Client: The target is acylphosphatase from Bdellovibrionota: MLQMTLIIKGKVQRVGFRYSVVDFVHSEKLPIVGHVRNMPDGSVHVIAQGDIEALKELHRFCTKGPPRAEVREVEQDLIQINKAEFSDFVVLAD

The starting nanobody is: EVQLVESGGGLVQAGGSLRLSCVASGINVGNSDLAWYRQPPGNERDWVATIFISLPFYADSVKGRFTVSRDNAKNTLYLQMNSLEPEDTATYYCWDDQNKIWGQGTLVTVSS

Computed backbone of the complex, before any changes:
Amino acid sequence: MLQMTLIIKGKVQRVGFRYSVVDFVHSEKLPIVGHVRNMPDGSVHVIAQGDIEALKELHRFCTKGPPRAEVREVEQDLIQINKAEFSDFVVLAD
Amino acid sequence: EVQLVESGGGLVQAGGSLRLSCVASGINVGNSDLAWYRQPPGNERDWVATIFISLPFYADSVKGRFTVSRDNAKNTLYLQMNSLEPEDTATYYCWDDQNKIWGQGTLVTVSS
Repeated sequence: MLQMTLIIKGKVQRVGFRYSVVDFVHSEKLPIVGHVRNMPDGSVHVIAQGDIEALKELHRFCTKGPPRAEVREVEQDLIQINKAEFSDFVVLAD
Repeated sequence: EVQLVESGGGLVQAGGSLRLSCVASGINVGNSDLAWYRQPPGNERDWVATIFISLPFYADSVKGRFTVSRDNAKNTLYLQMNSLEPEDTATYYCWDDQNKIWGQGTLVTVSS
């Protein structure tokens, strides 16, 4: 099992980014758990746990973002983990 | 426009080594979903290795012999191939799964 961490920078807050990520995970039925949140520095942070194929699809979505977003930079990390640490994929409050 | 250009192929004796390069343009190798595939003569393209974000993944047939890596400063993906066997003879392709783009390929021939 893998954990992907994304720090998404650009025009990415107040454009529906977080909710579009959750909607993408659920509508595509991706077996991913974790969360997405806004950060005080203007970035959007994603923590996603799942298999490589599901994480690739989420990564592709996040590097483009929803139509109103302008993704300028994505900092990313991927690690091996033993087990899922979350039960669903949700938006965390600011 | 995304382009991938492979190089480093050639003729090598069994047991030898080669390093393939895939120079990318129009994307950043460091945040891309890039892979190596190979097509043996008269066969379909088979997956060889992927580097996704920071982790490498390999087909069983090449584990322990091949190493995928990248150099972000050169925007280049590498495939180090050691202990080459005649069955490794193929055209090797770089693949960008995000943009659905293939490179032109580089031929590797392993003689017995």

Consultant: None of the binders discussed here has been made or assayed, so all structures and binding effects are predictions.

Client: Numbering each chain sequentially, what do T50S and F52I do in the binder's CDR2?

Consultant: They are predicted to diminish binding greatly. Binder T50 only grazes target K56, but F52 rests against target I52, L55, K56, H59 and L78. The variant has no reliable placement on the target. Losing a broad ring from that largely hydrophobic patch is a plausible cause, though the two substitutions aren't separated.

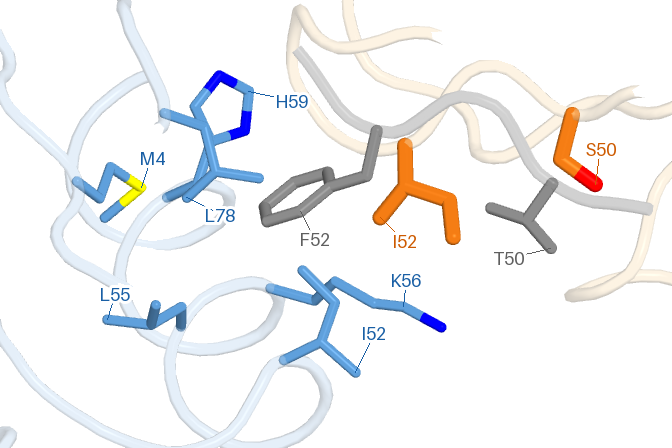
Binder substitutions F52I and T50S, with old side chains in gray, new ones in orange, and target residues including I52, K56 and L78 in blue. Here and below, any dashes link polar atoms that lie close in one sampled model; the discussion ignores those that don't recur across predictions.

Client: What about S54N in CDR2 with Q98Y in CDR3?

Consultant: Predicted affinity rises, and this variant becomes the baseline. Binder N54 keeps serine's hydrogen bond to the target's L78 backbone and adds one to D77. Where glutamine only brushes target R60 and T63, Y98 lies against H59 and R60, hydrogen bonds to H59 and the K56 backbone, and bonds to R60 through its own backbone. Together these gains seem to outweigh lost contacts between binder L55 and target I79, and between binder F57 and target L2.

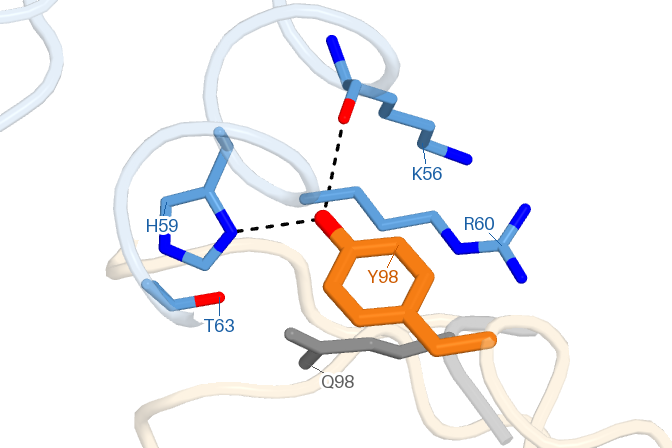
Binder substitution Q98Y with target K56, H59, R60 and T63.

Client: How does N31H in CDR1 fare?

Consultant: It is expected to enhance affinity and is carried forward. Asparagine contacts only target T63. Histidine spans T63, E73 and V74 and hydrogen bonds to the V74 backbone, while its own backbone bonds to T63. The larger side chain appears to bridge the target's helix and the neighbouring strand.

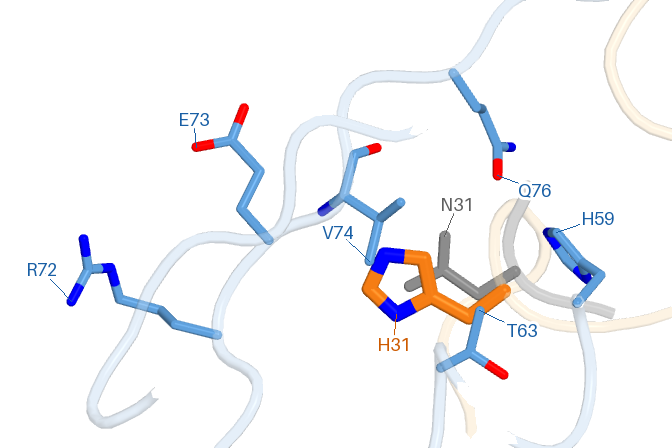
Binder substitution N31H with target T63, E73 and V74.

Client: And D33R with I53V?

Consultant: The modelled interaction gets much weaker, so the baseline stays. Binder D33 forms a salt bridge with target K56, and I53 nestles among target M4, H59, Q76, D77 and L78. No dependable complex emerges for the variant. Arginine would bring a positive charge near the lysine, and valine would fill less space, so either could be responsible.

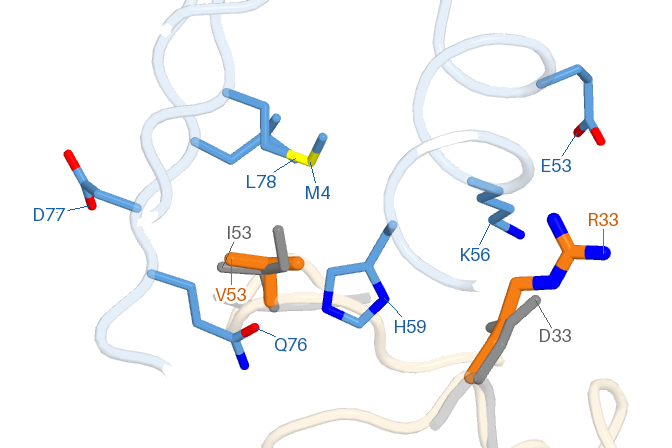
Binder substitutions I53V and D33R, overlaid on the baseline pose, with target M4, K56, H59 and L78.

Client: What happens with F52Y, I53T, N54E and Y98I together?

Consultant: Predicted affinity falls steeply, and the binder's position becomes uncertain. Binder positions 52 and 53 gain hydroxyls where they meet nonpolar target residues such as L78. Glutamate puts a negative charge near target D77, and isoleucine cannot make tyrosine's side-chain hydrogen bonds. Each is a possible cost, but none is isolated.

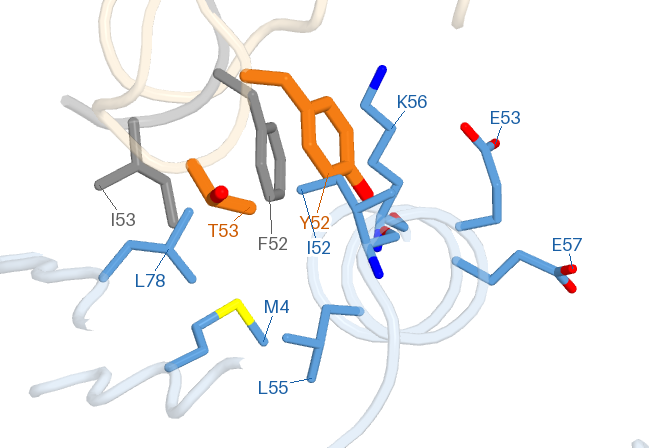
Binder substitutions F52Y and I53T, overlaid on the baseline pose, with target M4, I52, L55 and L78.

Client: What about H31L with N54Y?

Consultant: That pair is expected to reduce affinity sharply. It replaces the histidine that bonds to the target's V74 backbone and the asparagine that bonds to target D77 and the L78 backbone. Tyrosine might be too bulky beside that strand, but without a trustworthy pose this is only a guess.

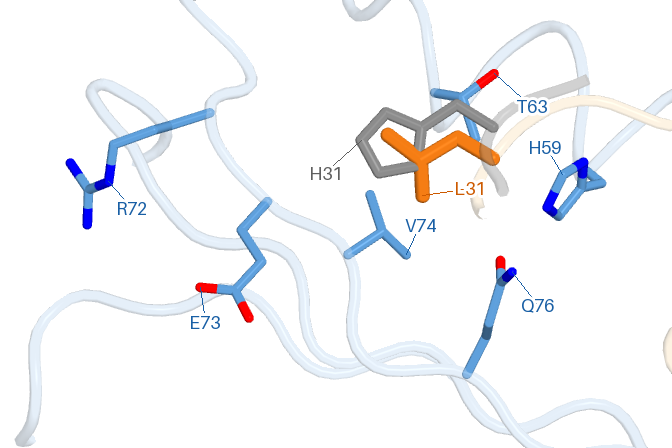
Binder substitution H31L, overlaid on the baseline pose, with target T63, E73 and V74.

Client: And H31L with G30K, D33V and D97E?

Consultant: This combination is predicted to boost binding, and all four substitutions enter the baseline. Binder K30 keeps glycine's backbone bond to target Q76 and adds a hydrogen bond to the V74 backbone. Binder L31 gives up histidine's hydrogen bonds but still covers target T63 and V74.

Binder V33 stays against target K56 without aspartate's salt bridge. Meanwhile E97, replacing an aspartate that has no steady contact in the previous baseline, pairs with K56 despite the like charge of target E53 nearby. The longer acid seems to take over as the lysine's partner. Binder F52 also regains contact with target L55. No single substitution earns the credit, but L31 is evidently tolerated here.

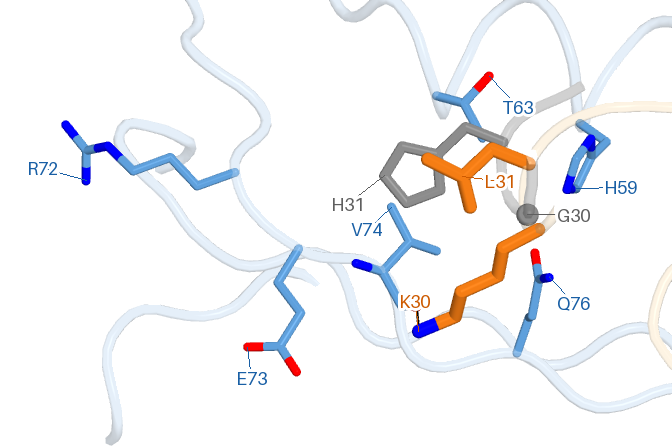
Binder substitutions H31L and G30K with target T63, V74 and Q76.

Client: What does F52L do alone?

Consultant: Predicted affinity drops a long way. Leucine still reaches target I52, K56 and L78, but loses target L55 and H59. A new contact between binder L55 and target I79 doesn't compensate. This suggests that hydrophobicity alone is insufficient, and that the patch needs the breadth of the phenyl ring.

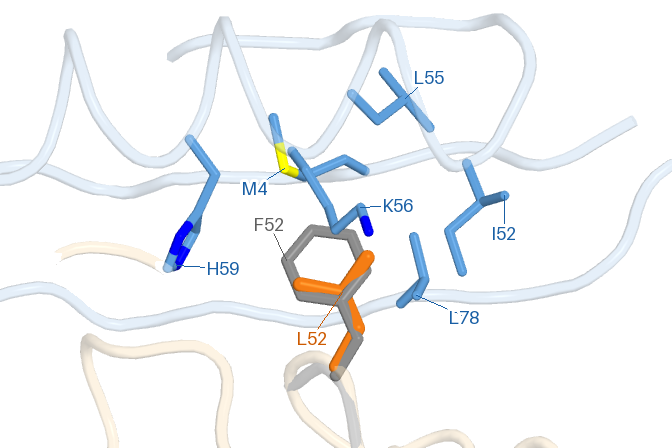
Binder substitution F52L with target I52, L55, K56, H59 and L78.

Client: How about L31I, L55H, F57S and Y98N?

Consultant: They are predicted to diminish binding severely. Binder I31 keeps leucine's partners, and H55 adds contact with target I52 while S57 nearly lets go of it. Binder N98 retains only packing with target R60, and E97 stops packing against target K56. Losing tyrosine's hydrogen bonds probably matters, though the other substitutions may contribute.

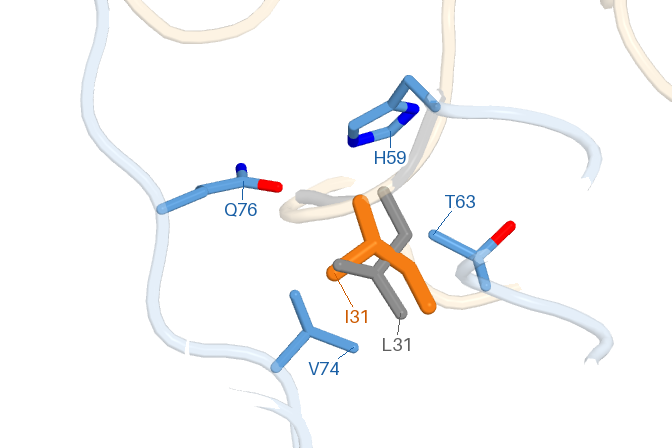
Binder substitution L31I with target H59, T63, V74 and Q76.

Client: And Y98F by itself?

Consultant: The modelled interaction gets weaker. Phenylalanine lacks only the hydroxyl, yet it loses all of this position's hydrogen bonds and its packing with target K56 and H59, leaving just R60. The hydroxyl likely holds the ring in place against the helix.

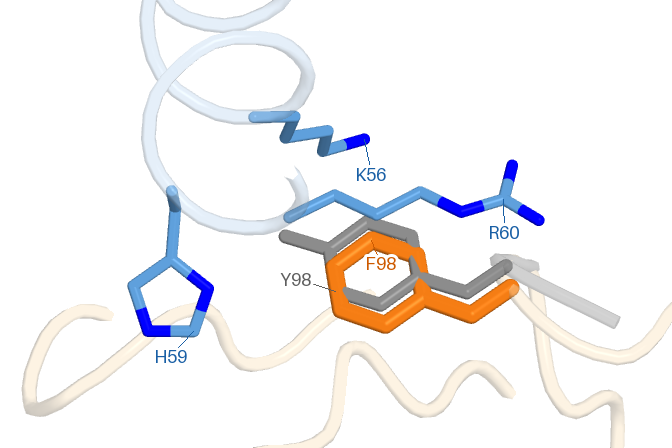
Binder substitution Y98F with target K56, H59 and R60.

Client: What comes of N54V?

Consultant: It is expected to reduce affinity. In this baseline, binder N54 both touches target L78 and hydrogen bonds to its backbone. Valine keeps the touch but has no polar side-chain group, so the missing bond is the likely cost.

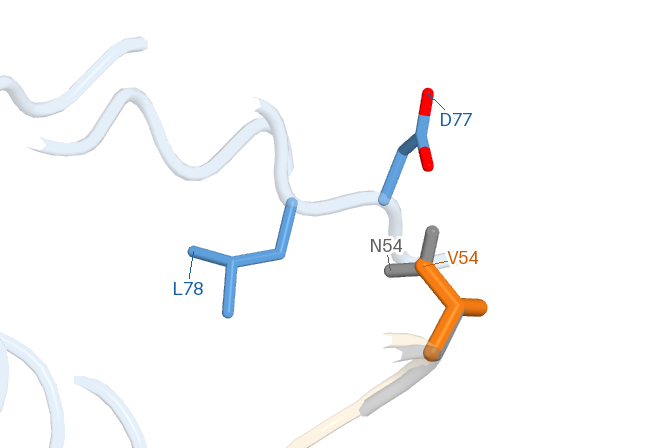
Binder substitution N54V with target D77 and L78.

Client: What about L31I on its own?

Consultant: Predicted affinity is essentially unchanged, and the baseline keeps leucine. Both isomers sit against target T63 and V74, so this spot seems indifferent to where the side chain branches. That also makes L31I an unlikely cause of the loss when it accompanies L55H, F57S and Y98N.

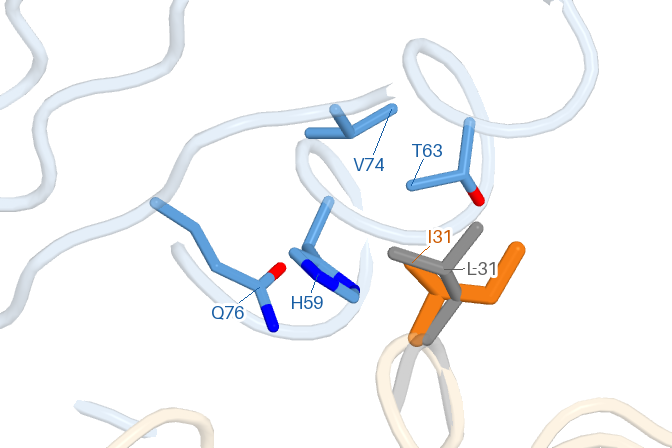
Binder substitution L31I beside target T63 and V74.

Client: How do E97D and Y98N do together?

Consultant: Predicted affinity falls. Binder D97 keeps the salt bridge to target K56, but no longer packs against it and sits near the like charge of target E57. Binder N98 scarcely reaches target R60. Farther away, binder K30 loses its bond to target V74, and binder L31 loses target T63. The CDR3 pair may therefore help seat CDR1 as well.

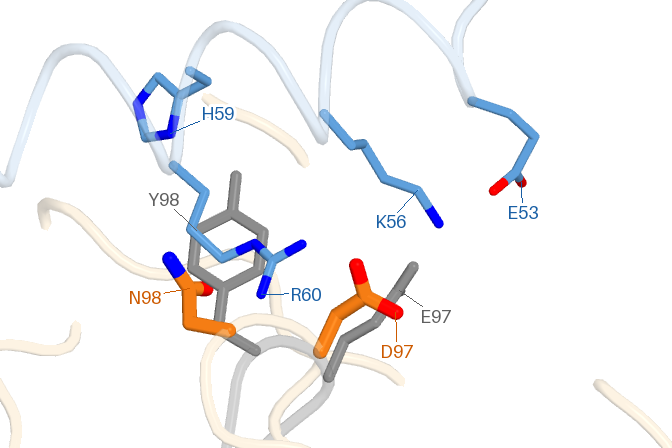
Binder substitutions Y98N and E97D with target E53, K56, H59 and R60.

Client: And L31N, V33A, F57L and N99D?

Consultant: The modelled interaction is about as strong as before, so the baseline stands. Binder N31 keeps target T63 but loses V74, and binder A33 still meets target K56. Binder L57 only skims target I52, while position 99 trades a glancing contact with target R60 for one with K64. These positions look forgiving, although opposing effects could be cancelling.

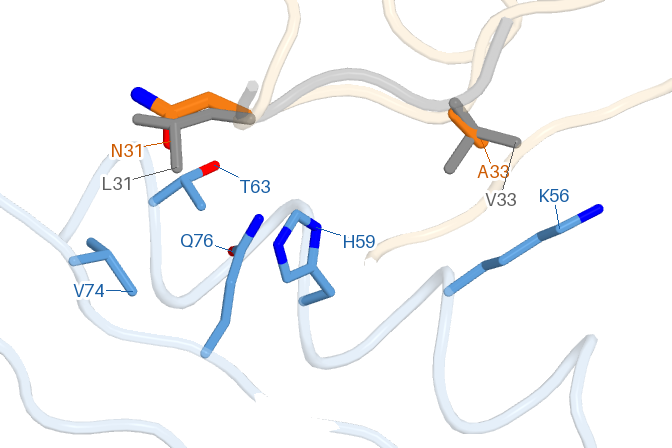
Binder substitutions L31N and V33A with target K56, T63 and V74.

Client: What if N99D is the only substitution?

Consultant: Expected affinity holds steady, and the substitution isn't kept. An acid near target R60 could in principle form a salt bridge, but aspartate, like asparagine, hardly reaches it. Opposite charges presumably add little with so marginal a contact.

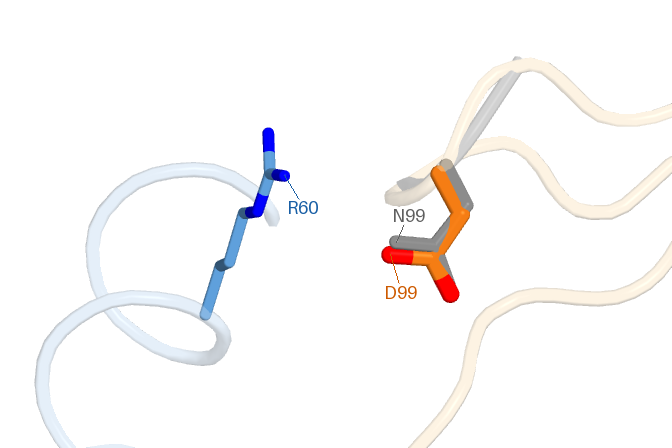
Binder substitution N99D with target R60.

Client: How does Y98L compare with the baseline?

Consultant: It is predicted to diminish binding greatly. Leucine contacts only target R60, giving up the hydrogen bonds and the packing with K56 and H59, and binder L31 slips off target T63. The loss is larger than with phenylalanine, perhaps because leucine offers neither a flat ring nor a polar group to this polar stretch of helix.

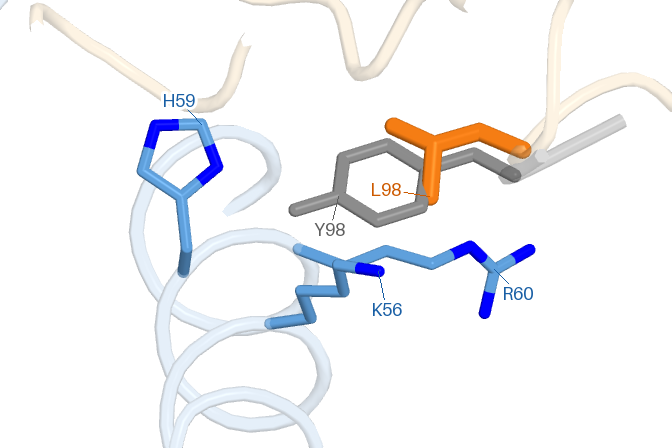
Binder substitution Y98L with target K56, H59 and R60.

Client: What about L31M, L55I, Y98P and N99I?

Consultant: Predicted affinity falls sharply. Binder M31 adds target Q76 and binder I55 adds target I79, but neither P98 nor I99 holds a lasting contact, and binder K30 loses its bond to target V74. Extra packing along the strand apparently cannot replace what tyrosine supplies, and proline may also reshape CDR3.

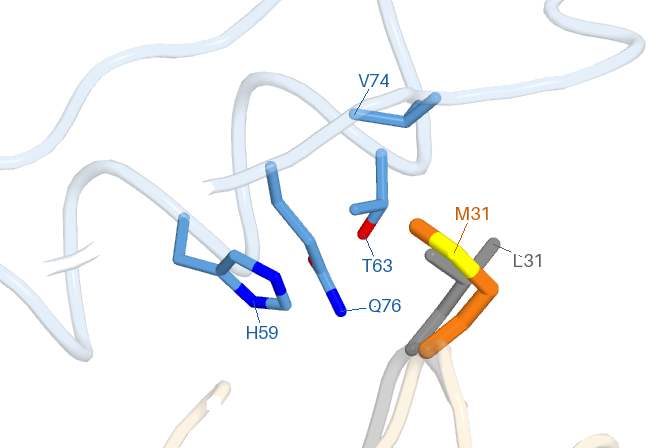
Binder substitution L31M with target T63, V74 and Q76.

Client: And F52K with Y98F?

Consultant: The modelled interaction becomes far weaker, with no convincing bound arrangement. Y98F alone costs less, which points to an added penalty from F52K. Lysine would put a flexible, charged chain where the ring meets the target's nonpolar I52, L55 and L78.

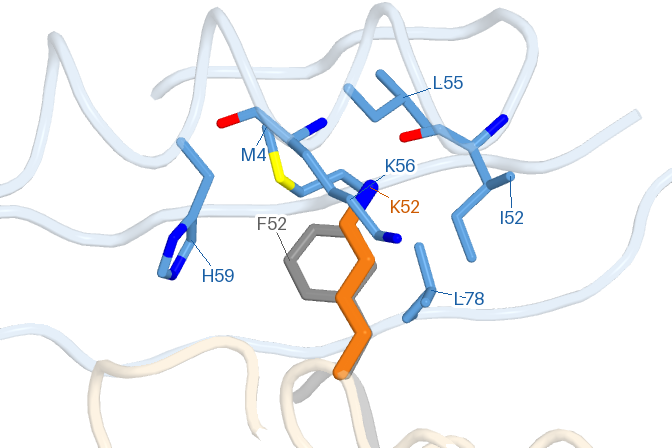
Binder substitution F52K, overlaid on the baseline pose, with target I52, L55, K56 and L78.

Client: What do K30N, F52L, N54L and L55S do?

Consultant: They are expected to reduce affinity greatly, and the variant's placement is too uncertain to read new contacts. In the baseline, binder K30 bonds to target V74 and Q76, while binder F52, N54 and L55 all meet target L78. F52L is already costly alone, and altering two more partners of L78 may compound it.

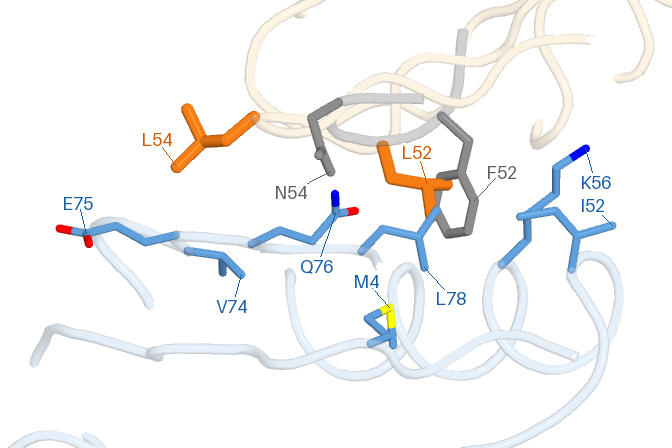
Binder substitutions F52L and N54L with target I52, K56, Q76 and L78.

Client: Which design comes out best overall?

Consultant: The baseline carrying G30K, N31L, D33V, S54N, D97E and Q98Y relative to the start. Its predicted affinity is far higher than the starting nanobody's, and its interface is modelled with confidence.

Its sequence is: EVQLVESGGGLVQAGGSLRLSCVASGINVKLSVLAWYRQPPGNERDWVATIFINLPFYADSVKGRFTVSRDNAKNTLYLQMNSLEPEDTATYYCWDEYNKIWGQGTLVTVSS

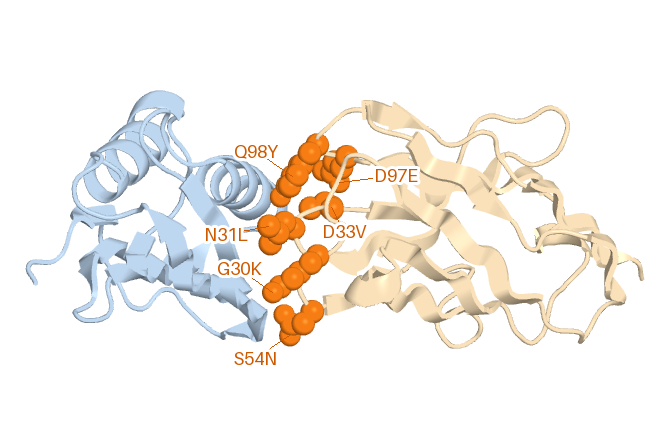
The whole final complex, with the target pale blue, the binder pale orange, and side chains that differ from the start as orange spheres.

Client: So what does this target want from a binder?

Consultant: The predictions favor two aromatic anchors. Binder F52 spreads across target I52, L55, K56, H59 and L78, and binder Y98 uses both ring and hydroxyl against target K56, H59 and R60. They also favor a small hydrogen-bonding residue, such as asparagine, at binder position 54 for the target's L78 backbone.

Binder I53 packs broadly near target M4, binder E97 pairs with target K56, and binder K30 bonds to the target's strand, though no variant isolates their contributions. Leucine and isoleucine serve about equally at binder position 31, and position 99 seems to matter little.

The predictions argue against replacing F52 with an aliphatic or charged residue, removing Y98's hydroxyl or ring, or making position 54 nonpolar. More tentatively, they favor keeping binder position 33 small and free of positive charge beside target K56.